Antibody changes at an arginine-rich helical site

An arginine, with more arginines nearby, marks the helical site where this antibody Fv meets its target, a bacterial four helix bundle protein. All structures are computed, and binding changes reflect a model's assessment of each variant's interface rather than measurements.

Target: MQNFTLYQKIDDMSNYLFPVVERFPKSEKFALCTQIKNCVHTMIMNVIRMQKIHPKNIREKLRWARETDCRLEMLQHFIRHAHSRRYLSNKRLRLITEKLVELGRIIGGLIRRFSGAHS

Starting antibody: VH: EVQLQQSGPELVKPGASVKMSCKASGYTFTRYLMHWVKQKPGQGLEWIGFIYPLLNHIKYNEKFKGKATLTSDKSSSTAYMELSSLTSKDSAVYYCARSDYTGSGMDYWGQGTTLTVSS VL: DVLMTQTPLSLPVSLGDQASISCRSSQSLVYAYDFTFLEWYLQKPGQSPKLLIYKVSDRASGVPDRFSGSGSGTDFTLKISRVEAEDLGVYYCFQSTHYPFTFGGGTKLEIK

The predicted pose of the binder on its target:
Amino acid sequence: MQNFTLYQKIDDMSNYLFPVVERFPKSEKFALCTQIKNCVHTMIMNVIRMQKIHPKNIREKLRWARETDCRLEMLQHFIRHAHSRRYLSNKRLRLITEKLVELGRIIGGLIRRFSGAHS
Amino acid sequence: EVQLQQSGPELVKPGASVKMSCKASGYTFTRYLMHWVKQKPGQGLEWIGFIYPLLNHIKYNEKFKGKATLTSDKSSSTAYMELSSLTSKDSAVYYCARSDYTGSGMDYWGQGTTLTVSS
Amino acid sequence: DVLMTQTPLSLPVSLGDQASISCRSSQSLVYAYDFTFLEWYLQKPGQSPKLLIYKVSDRASGVPDRFSGSGSGTDFTLKISRVEAEDLGVYYCFQSTHYPFTFGGGTKLEIK
């Protein structure tokens, strides 16, 4: 159930975010636009990995939760760069950031849970 | 060592504005939320809002929207709060406090800035 | 706004006693995956608040294990197994599940 909720939240973000980044200038099609999409797709893959790992293998679940967190932080930097280049309005940045913070709270909770269980 | 150093006490007249600061050290300023919290003398705590410097994302308690303005300066690792149209009801101690964006609580607090509004 | 109600308002104790402080929210604080963003802070006289517990039951760094948090949904409890002099002050619960974030009214822990 935990991985399904996180998966759903990432998918929800992608449904909002991907149409937005597809409107970036053509020079970004294989640059910032692709980098953002790849970041999100890698987060989805890492959540799938966590779901497929045996429940007792807390160390491997923790590894992929941390990898997802790293990608979330990288995504935030890509979003900041897109905003600084004026590809994103202040309103769109605010809405995207709310989704990013929500994901961060979920991923952080998983990391805390798996870290406590590992000890 | 994480430290939040707030600006000194302020004594101001009604109708004025004041801008107080919270200088962060010992951590990566842009990767954490900075909260502001009000405490009237002999009373409890009230959350004003936060700023997330990485994305310049700001959330206000609606009660303080229009009264408080949150900003930050990444180059100096300093968060600011400006309070406008001051009245005696604004006399309080104001704290800054950081948290990670993943919901691990406000783990470090500044020493507080005492604001006194009197005629 | 989520109302956070603490009881008791004042809790006189003897050193070495167990203390228990209640916090009730007007709405469920469950966020996702049953994660709950409920925190406890201690403010000693003349000092800034200090984080004790986050996510209902996780102790912050450096907080002694005589502090424990529990609860779910709308009902939460902070327990101190053996009160020491350094534990005296005002305890606040705080929720960060719903905007705006809100504090409880406080519970003063004091010596009889």
């Amino acid at each position: 159930m935990q991985n399904f909720t996180l998966y759903q939240k990432i998918d929800d973000m992608s449904n909002y975010l991907f149409p937005v980044v597809e409107r970036f200038p053509k020079s970004e099609k294989f640059a910032l636009c692709t980098q953002i999409k790849n970041c999100v797709h890698t987060m989805i893959m890492n959540v799938i990995r966590m779901q497929k790992i045996h429940p007792k293998n807390i160390r491997e679940k923790l590894r992929w939760a941390r990898e997802t967190d790293c990608r979330l932080e990288m995504l935030q930097h890509f979003i900041r760069h897109a905003h600084s280049r004026r590809y994103l309005s202040n309103k769109r940045l605010r809405l995207i950031t709310e989704k990013l913070v929500e994901l961060g709270r979920i991923i952080g909770g998983l990391i805390r849970r798996f870290s406590g269980a590992h000890s | 060592e994480v430290q939040l150093q707030q600006s000194g006490p302020e004594l101001v007249k009604p109708g004025a504005s004041v801008k107080m600061s919270c200088k962060a050290s010992g951590y990566t300023f842009t990767r954490y939320l900075m909260h502001w919290v009000k405490q009237k003398p002999g009373q409890g705590l009230e959350w004003i809002g936060f700023i997330y410097p990485l994305l310049n994302h700001i959330k206000y308690n609606e009660k303080f929207k229009g009264k408080a303005t949150l900003t930050s300066d990444k180059s100096s690792s300093t968060a600011y709060m400006e309070l406008s149209s001051l009245t005696s009801k604004d006399s309080a101690v104001y704290y800054c406090a950081r948290s990670d964006y993943t919901g691990s609580g406000m783990d470090y607090w500044g020493q507080g800035t005492t604001l006194t509004v009197s005629s | 706004d989520v109302l956070m109600t603490q009881t008791p308002l004042s809790l006189p104790v003897s050193l070495g006693d167990q203390a228990s402080i209640s916090c009730r929210s007007s709405q469920s604080l469950v966020y996702a995956y049953d994660f709950t963003f409920l925190e406890w802070y201690l403010q000693k006289p003349g000092q800034s608040p200090k984080l004790l517990i986050y996510k209902v039951s996780d102790r912050a760094s450096g907080v002694p294990d005589r502090f424990s948090g529990s609860g779910s949904g709308t009902d939460f409890t902070l327990k101190i197994s053996r009160v020491e002099a350094e534990d005296l002050g005002v305890y606040y619960c705080f929720q960060s599940t719903h905007y705006p974030f809100t504090f409880g009214g406080g519970t003063k822990l004091e010596i009889k």

HC and LC mark the antibody's heavy and light chains, each numbered sequentially; unmarked residues are the target's. The parent sequence is the best design so far.

Problem: HC Thr102 rests against Gly104 and Gly108, and LC Tyr31 against Glu102 and Arg105. Does changing HC threonine 102 to glycine and LC tyrosine 31 to phenylalanine improve affinity?

Solution: No, predicted affinity is poorer. The phenylalanine keeps its contacts and adds Ile106, while the glycine only grazes the helix. Lost packing may contribute, but neither change is isolated.

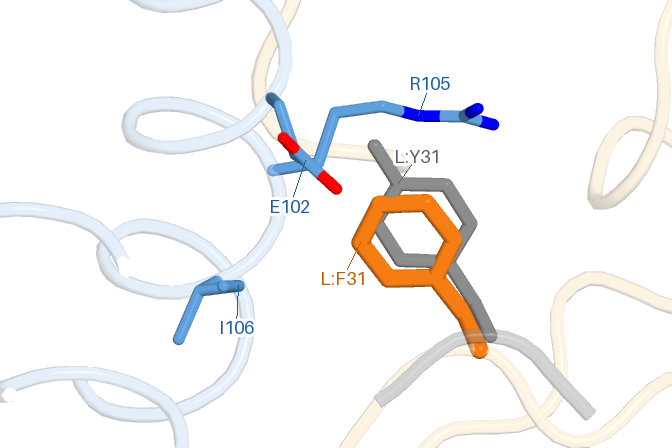
LC tyrosine 31 to phenylalanine near Glu102, Arg105 and Ile106, with the old side chain gray, the new orange and the target blue. The close-ups each come from a single predicted structure, whose polar contacts are dashed; the text goes by what most predictions agree on, which may be fewer bonds.

Problem: HC Leu55 contacts Gln76, Arg80 and Thr97; LC Phe37 contacts Arg105. With HC leucine 55 to alanine and LC phenylalanine 37 to tryptophan, would binding strengthen?

Solution: No, it is predicted to weaken greatly. The model cannot place the antibody reliably, so contacts offer no explanation.

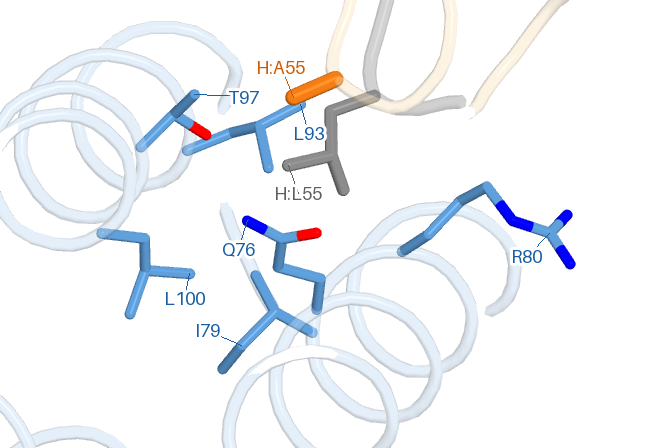
HC leucine 55 to alanine near Gln76, Arg80 and Thr97.

Problem: LC Phe37 lies against Arg105, and LC Asp58 against Arg112. Is binding tighter, looser or the same with LC phenylalanine 37 to valine and LC aspartate 58 to glutamate?

Solution: Much looser, the model predicts. Neither new residue keeps steady contact, and LC Asp34 loses its salt bridge to Arg113. Valine may be too short to support this region.

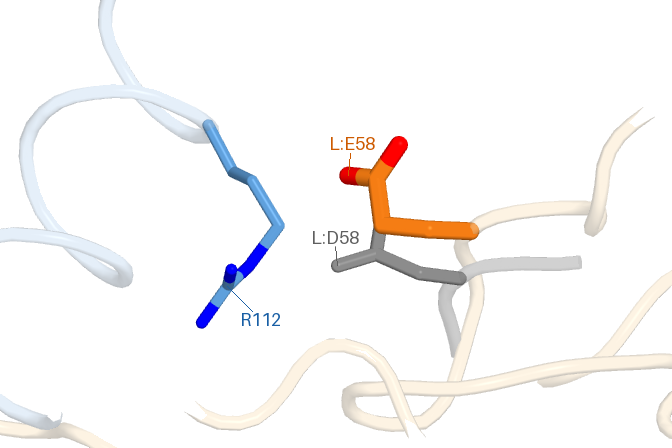
LC aspartate 58 to glutamate near Arg112.

Problem: LC Asp34 pairs with Arg113, while LC Tyr54 grazes Arg112. How does LC aspartate 34 to tyrosine with LC tyrosine 54 to phenylalanine rank against the parent sequence?

Solution: Below it in predicted binding. The phenylalanine still grazes Arg112. The new tyrosine contacts Met1 and Arg113 but cannot form the salt bridge, a plausible cost, and neighboring LC Tyr33 loses backbone hydrogen bonds.

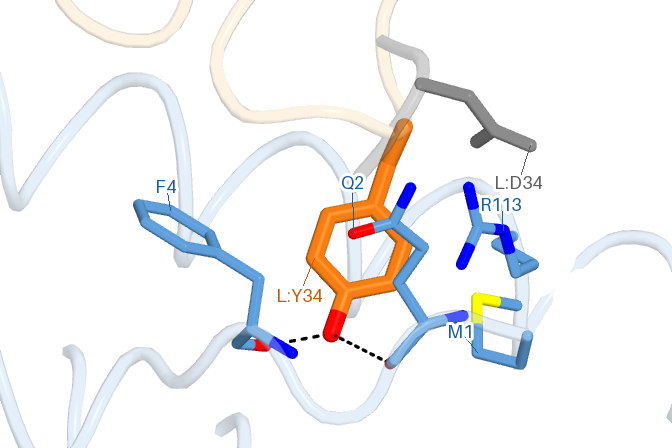
LC aspartate 34 to tyrosine near Met1 and Arg113.

Problem: HC Tyr101 contacts Leu72 and Gly104 and hydrogen-bonds to Gln76; LC Tyr33 hydrogen-bonds to the backbone of Gln2, Thr5 and Leu6. Would HC tyrosine 101 to isoleucine and LC tyrosine 33 to phenylalanine raise or lower binding?

Solution: Lower it, by prediction. Isoleucine touches Val101 and Gly104, and phenylalanine still lies along the target's N-terminal stretch. Both lack the hydroxyl, and the lost hydrogen bonds may outweigh new contacts.

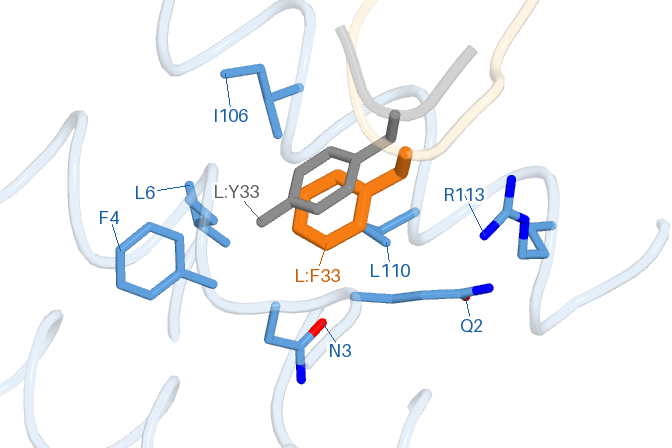
LC tyrosine 33 to phenylalanine near Gln2, Leu6 and Ile106.

Problem: HC Arg31 forms a salt bridge with Glu73, and LC Asp34 with Arg113. Are HC arginine 31 to tyrosine and LC aspartate 34 to glutamine likely to make the antibody stickier?

Solution: No, it is predicted to be less sticky. Tyrosine hydrogen-bonds to His77 instead, and glutamine scarcely reaches Arg113. Neutral partners seem poor substitutes for two charge pairs.

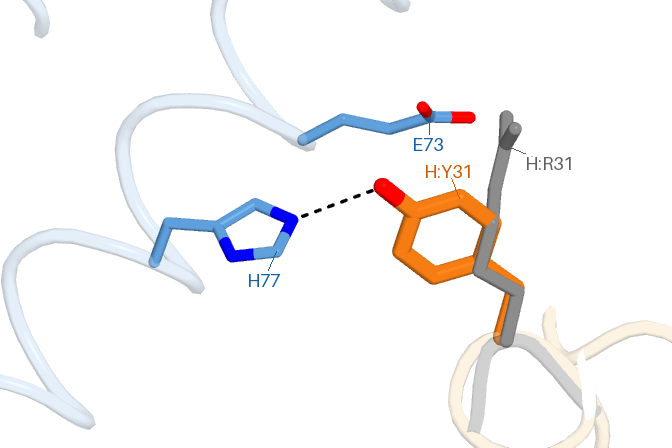
HC arginine 31 to tyrosine near Glu73 and His77.

Problem: HC Leu55 contacts Gln76, Arg80 and Thr97; HC Tyr101 contacts Leu72, Gln76 and Gly104. Does changing HC leucine 55 to tyrosine and HC tyrosine 101 to arginine improve affinity?

Solution: Yes, predicted affinity is better, and both changes enter the parent sequence. Arginine keeps Gly104 and forms a salt bridge with Asp69, its long, positive side chain suiting that acid. Tyrosine rests on Gln76 and makes a backbone hydrogen bond with Arg80. Either change could be responsible.

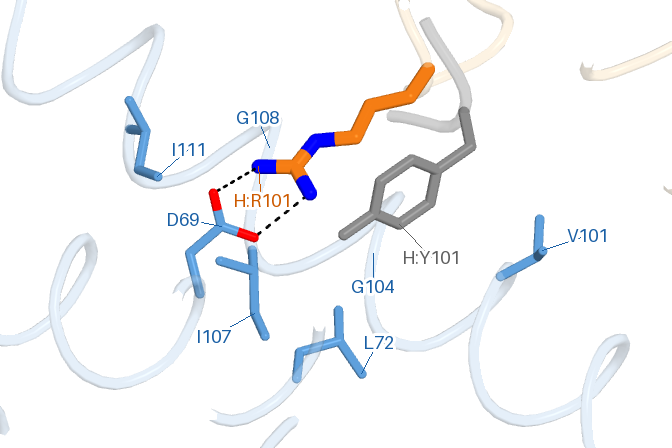
HC tyrosine 101 to arginine near Asp69, Leu72 and Gly104.

Problem: HC Tyr52 now leans on Val101, and HC Arg101 pairs with Asp69. With HC tyrosine 52 to proline and HC arginine 101 to isoleucine, would binding strengthen?

Solution: No, it is expected to weaken sharply. Proline hardly reaches Val101, and isoleucine keeps only Gly104. Losing aromatic packing and a salt bridge together probably explains the drop.

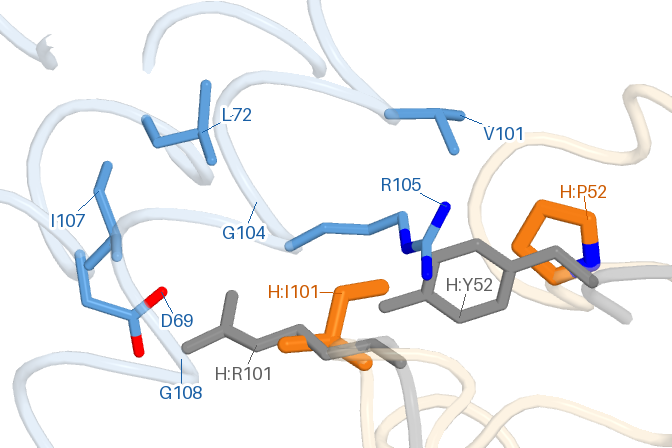
HC tyrosine 52 to proline and HC arginine 101 to isoleucine near Asp69, Val101 and Gly104.

Problem: HC Arg101 meets Asp69 and Gly104; LC Tyr33 contacts the N-terminal stretch, Ile106 and Leu110. What is the verdict on HC arginine 101 to tyrosine with LC tyrosine 33 to aspartate?

Solution: Far looser predicted binding, with no trustworthy placement to inspect. Tyrosine cannot supply the salt bridge, and aspartate may suit its greasy surroundings poorly, but both reasons are conjecture.

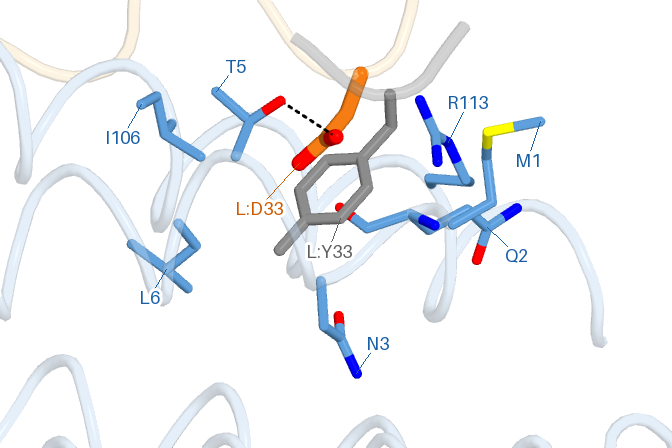
LC tyrosine 33 to aspartate near Thr5, Leu6 and Ile106.

Problem: LC Tyr31 hydrogen-bonds to Glu102 and contacts Arg105 and Ile106; LC Tyr33 spans the N-terminal stretch, Ile106 and Leu110. Where does LC tyrosine 31 to phenylalanine with LC tyrosine 33 to serine rank?

Solution: Above the parent sequence in predicted binding, so both changes carry forward. Phenylalanine keeps Arg105 and Ile106, serine hydrogen-bonds to Thr5, and LC Phe35 gains Ile106. A small hydroxyl-bearing residue may let the loop settle better, though the contacts lost leave the gain only partly explained.

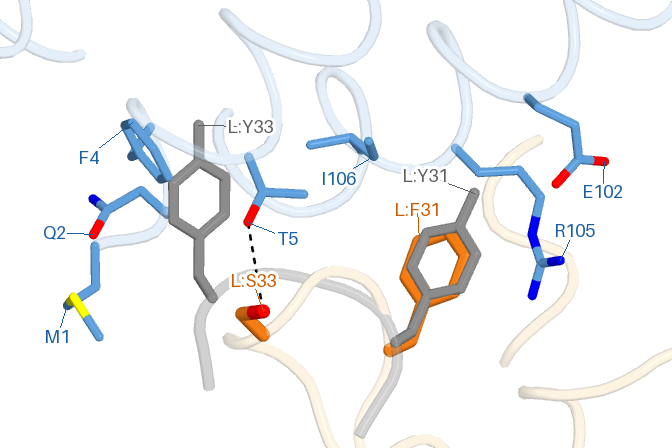
LC tyrosine 31 to phenylalanine and LC tyrosine 33 to serine near Thr5, Arg105 and Ile106.

Problem: HC Arg101 bonds to Asp69 and the Gly104 backbone; LC Phe37 now just brushes Arg105 and Arg112. Would HC arginine 101 to leucine and LC phenylalanine 37 to tryptophan raise or lower binding?

Solution: Lower it greatly, the model predicts. Both new residues only skim the target, and LC Tyr99 loses its hydrogen bond to Arg105. Leucine's inability to replace the arginine's polar bonds is the likelier cause.

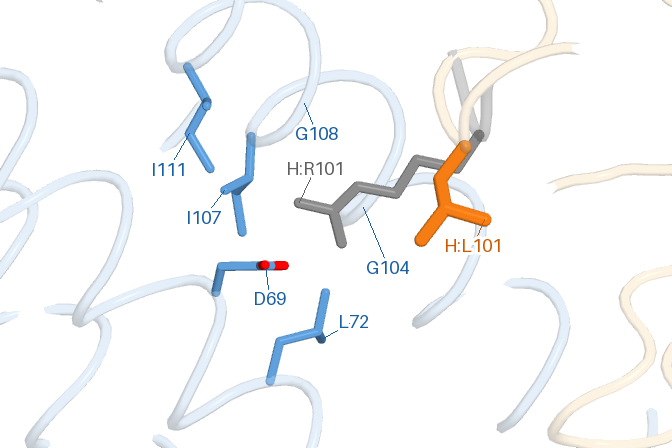
HC arginine 101 to leucine near Asp69 and Gly104.

Problem: LC Tyr54 lies against Arg112, and LC Thr97 grazes Arg105. Are LC tyrosine 54 to tryptophan and LC threonine 97 to serine likely to make the antibody stickier?

Solution: No, predicted binding is about unchanged, and the parent sequence stays. Both contacts persist, suggesting that either ring can accommodate Arg112.

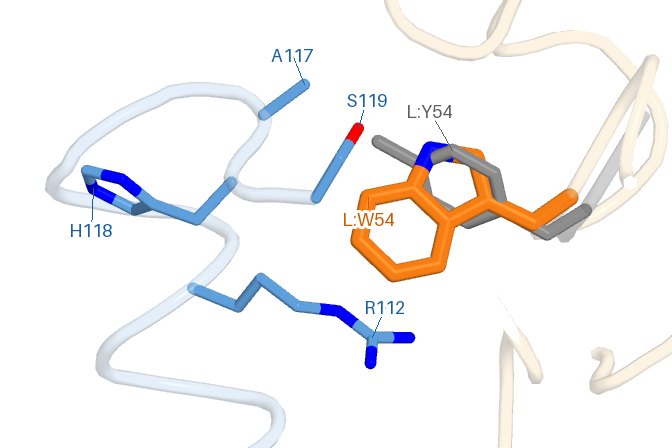
LC tyrosine 54 to tryptophan near Arg112.

Problem: LC Asp34 touches Gln2 and pairs with Arg113; LC Tyr99 hydrogen-bonds to Glu102 and Arg105. Does changing LC aspartate 34 to histidine and LC tyrosine 99 to glutamate improve affinity?

Solution: No, computed affinity is poorer. Histidine makes only a backbone hydrogen bond with Arg113. Glutamate holds no steady contact, perhaps repelled by Glu102, and LC Phe101 leaves Arg105.

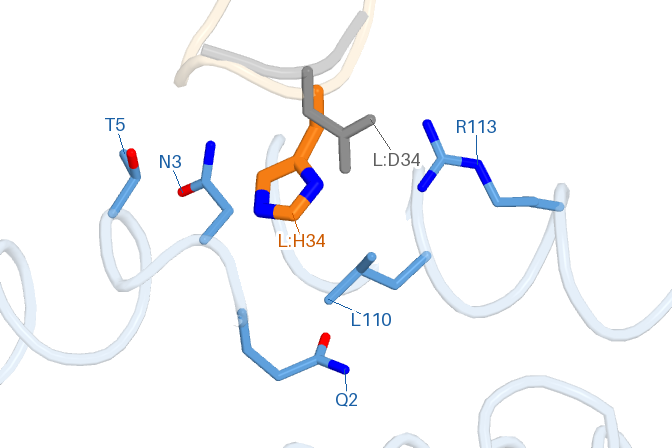
LC aspartate 34 to histidine near Gln2 and Arg113.

Problem: HC Thr102 contacts Gly108 and makes a backbone hydrogen bond with Arg105; LC Phe37 brushes Arg105 and Arg112. With HC threonine 102 to glycine and LC phenylalanine 37 to tryptophan, would binding strengthen?

Solution: No, predicted binding stays about the same, and neither change is kept. Glycine makes little contact, but tryptophan settles against Arg105 and HC Tyr55 gains Thr97, Leu100 and Val101, possibly compensating.

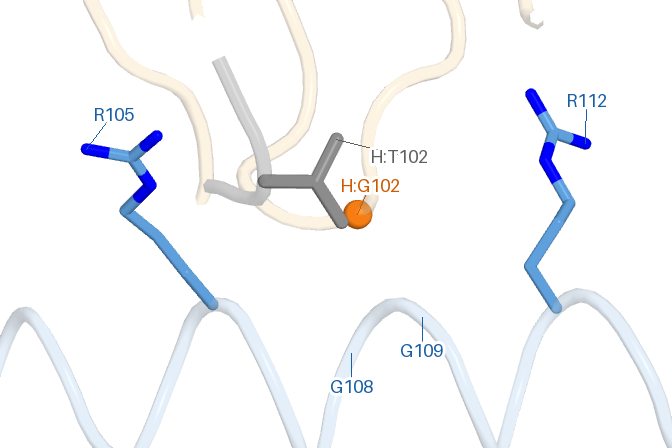
HC threonine 102 to glycine near Arg105, Gly108 and Gly109.

The best design combines HC leucine 55 to tyrosine, HC tyrosine 101 to arginine, LC tyrosine 31 to phenylalanine and LC tyrosine 33 to serine. Its interface is confidently modelled, and its predicted binding far exceeds the start's.

Final antibody: VH: EVQLQQSGPELVKPGASVKMSCKASGYTFTRYLMHWVKQKPGQGLEWIGFIYPLYNHIKYNEKFKGKATLTSDKSSSTAYMELSSLTSKDSAVYYCARSDRTGSGMDYWGQGTTLTVSS VL: DVLMTQTPLSLPVSLGDQASISCRSSQSLVFASDFTFLEWYLQKPGQSPKLLIYKVSDRASGVPDRFSGSGSGTDFTLKISRVEAEDLGVYYCFQSTHYPFTFGGGTKLEIK

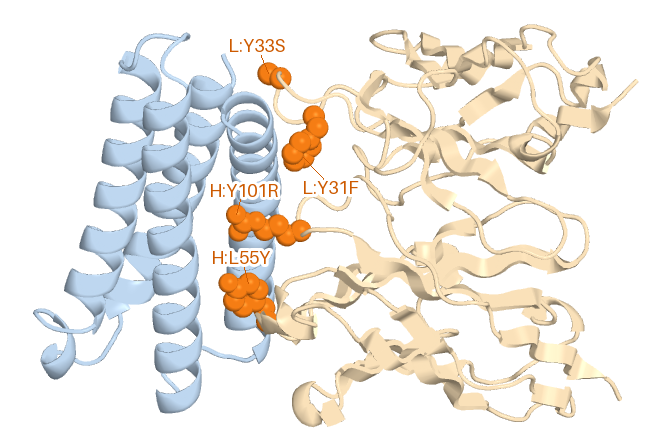
The final complex, with the target pale blue, the antibody pale orange and changed side chains as orange spheres.

The predictions favor complementary charges: HC Arg101 for Asp69, HC Arg31 for Glu73 and LC Asp34 for Arg113, alongside HC Lys59 for Glu98 and HC Asp100 for Arg112. They favor rings at HC 52 and 55 against Val101 and Gln76, and at LC 31, 35, 99 and 101 around Arg105 and Ile106, with a small hydrogen-bonding residue at LC 33 for Thr5. Because changes come in pairs, individual credit is uncertain, but the predictions argue against removing the charge at HC 101 or LC 34, shrinking HC 52, HC 55 or LC 37, and placing acids at LC 33 or 99.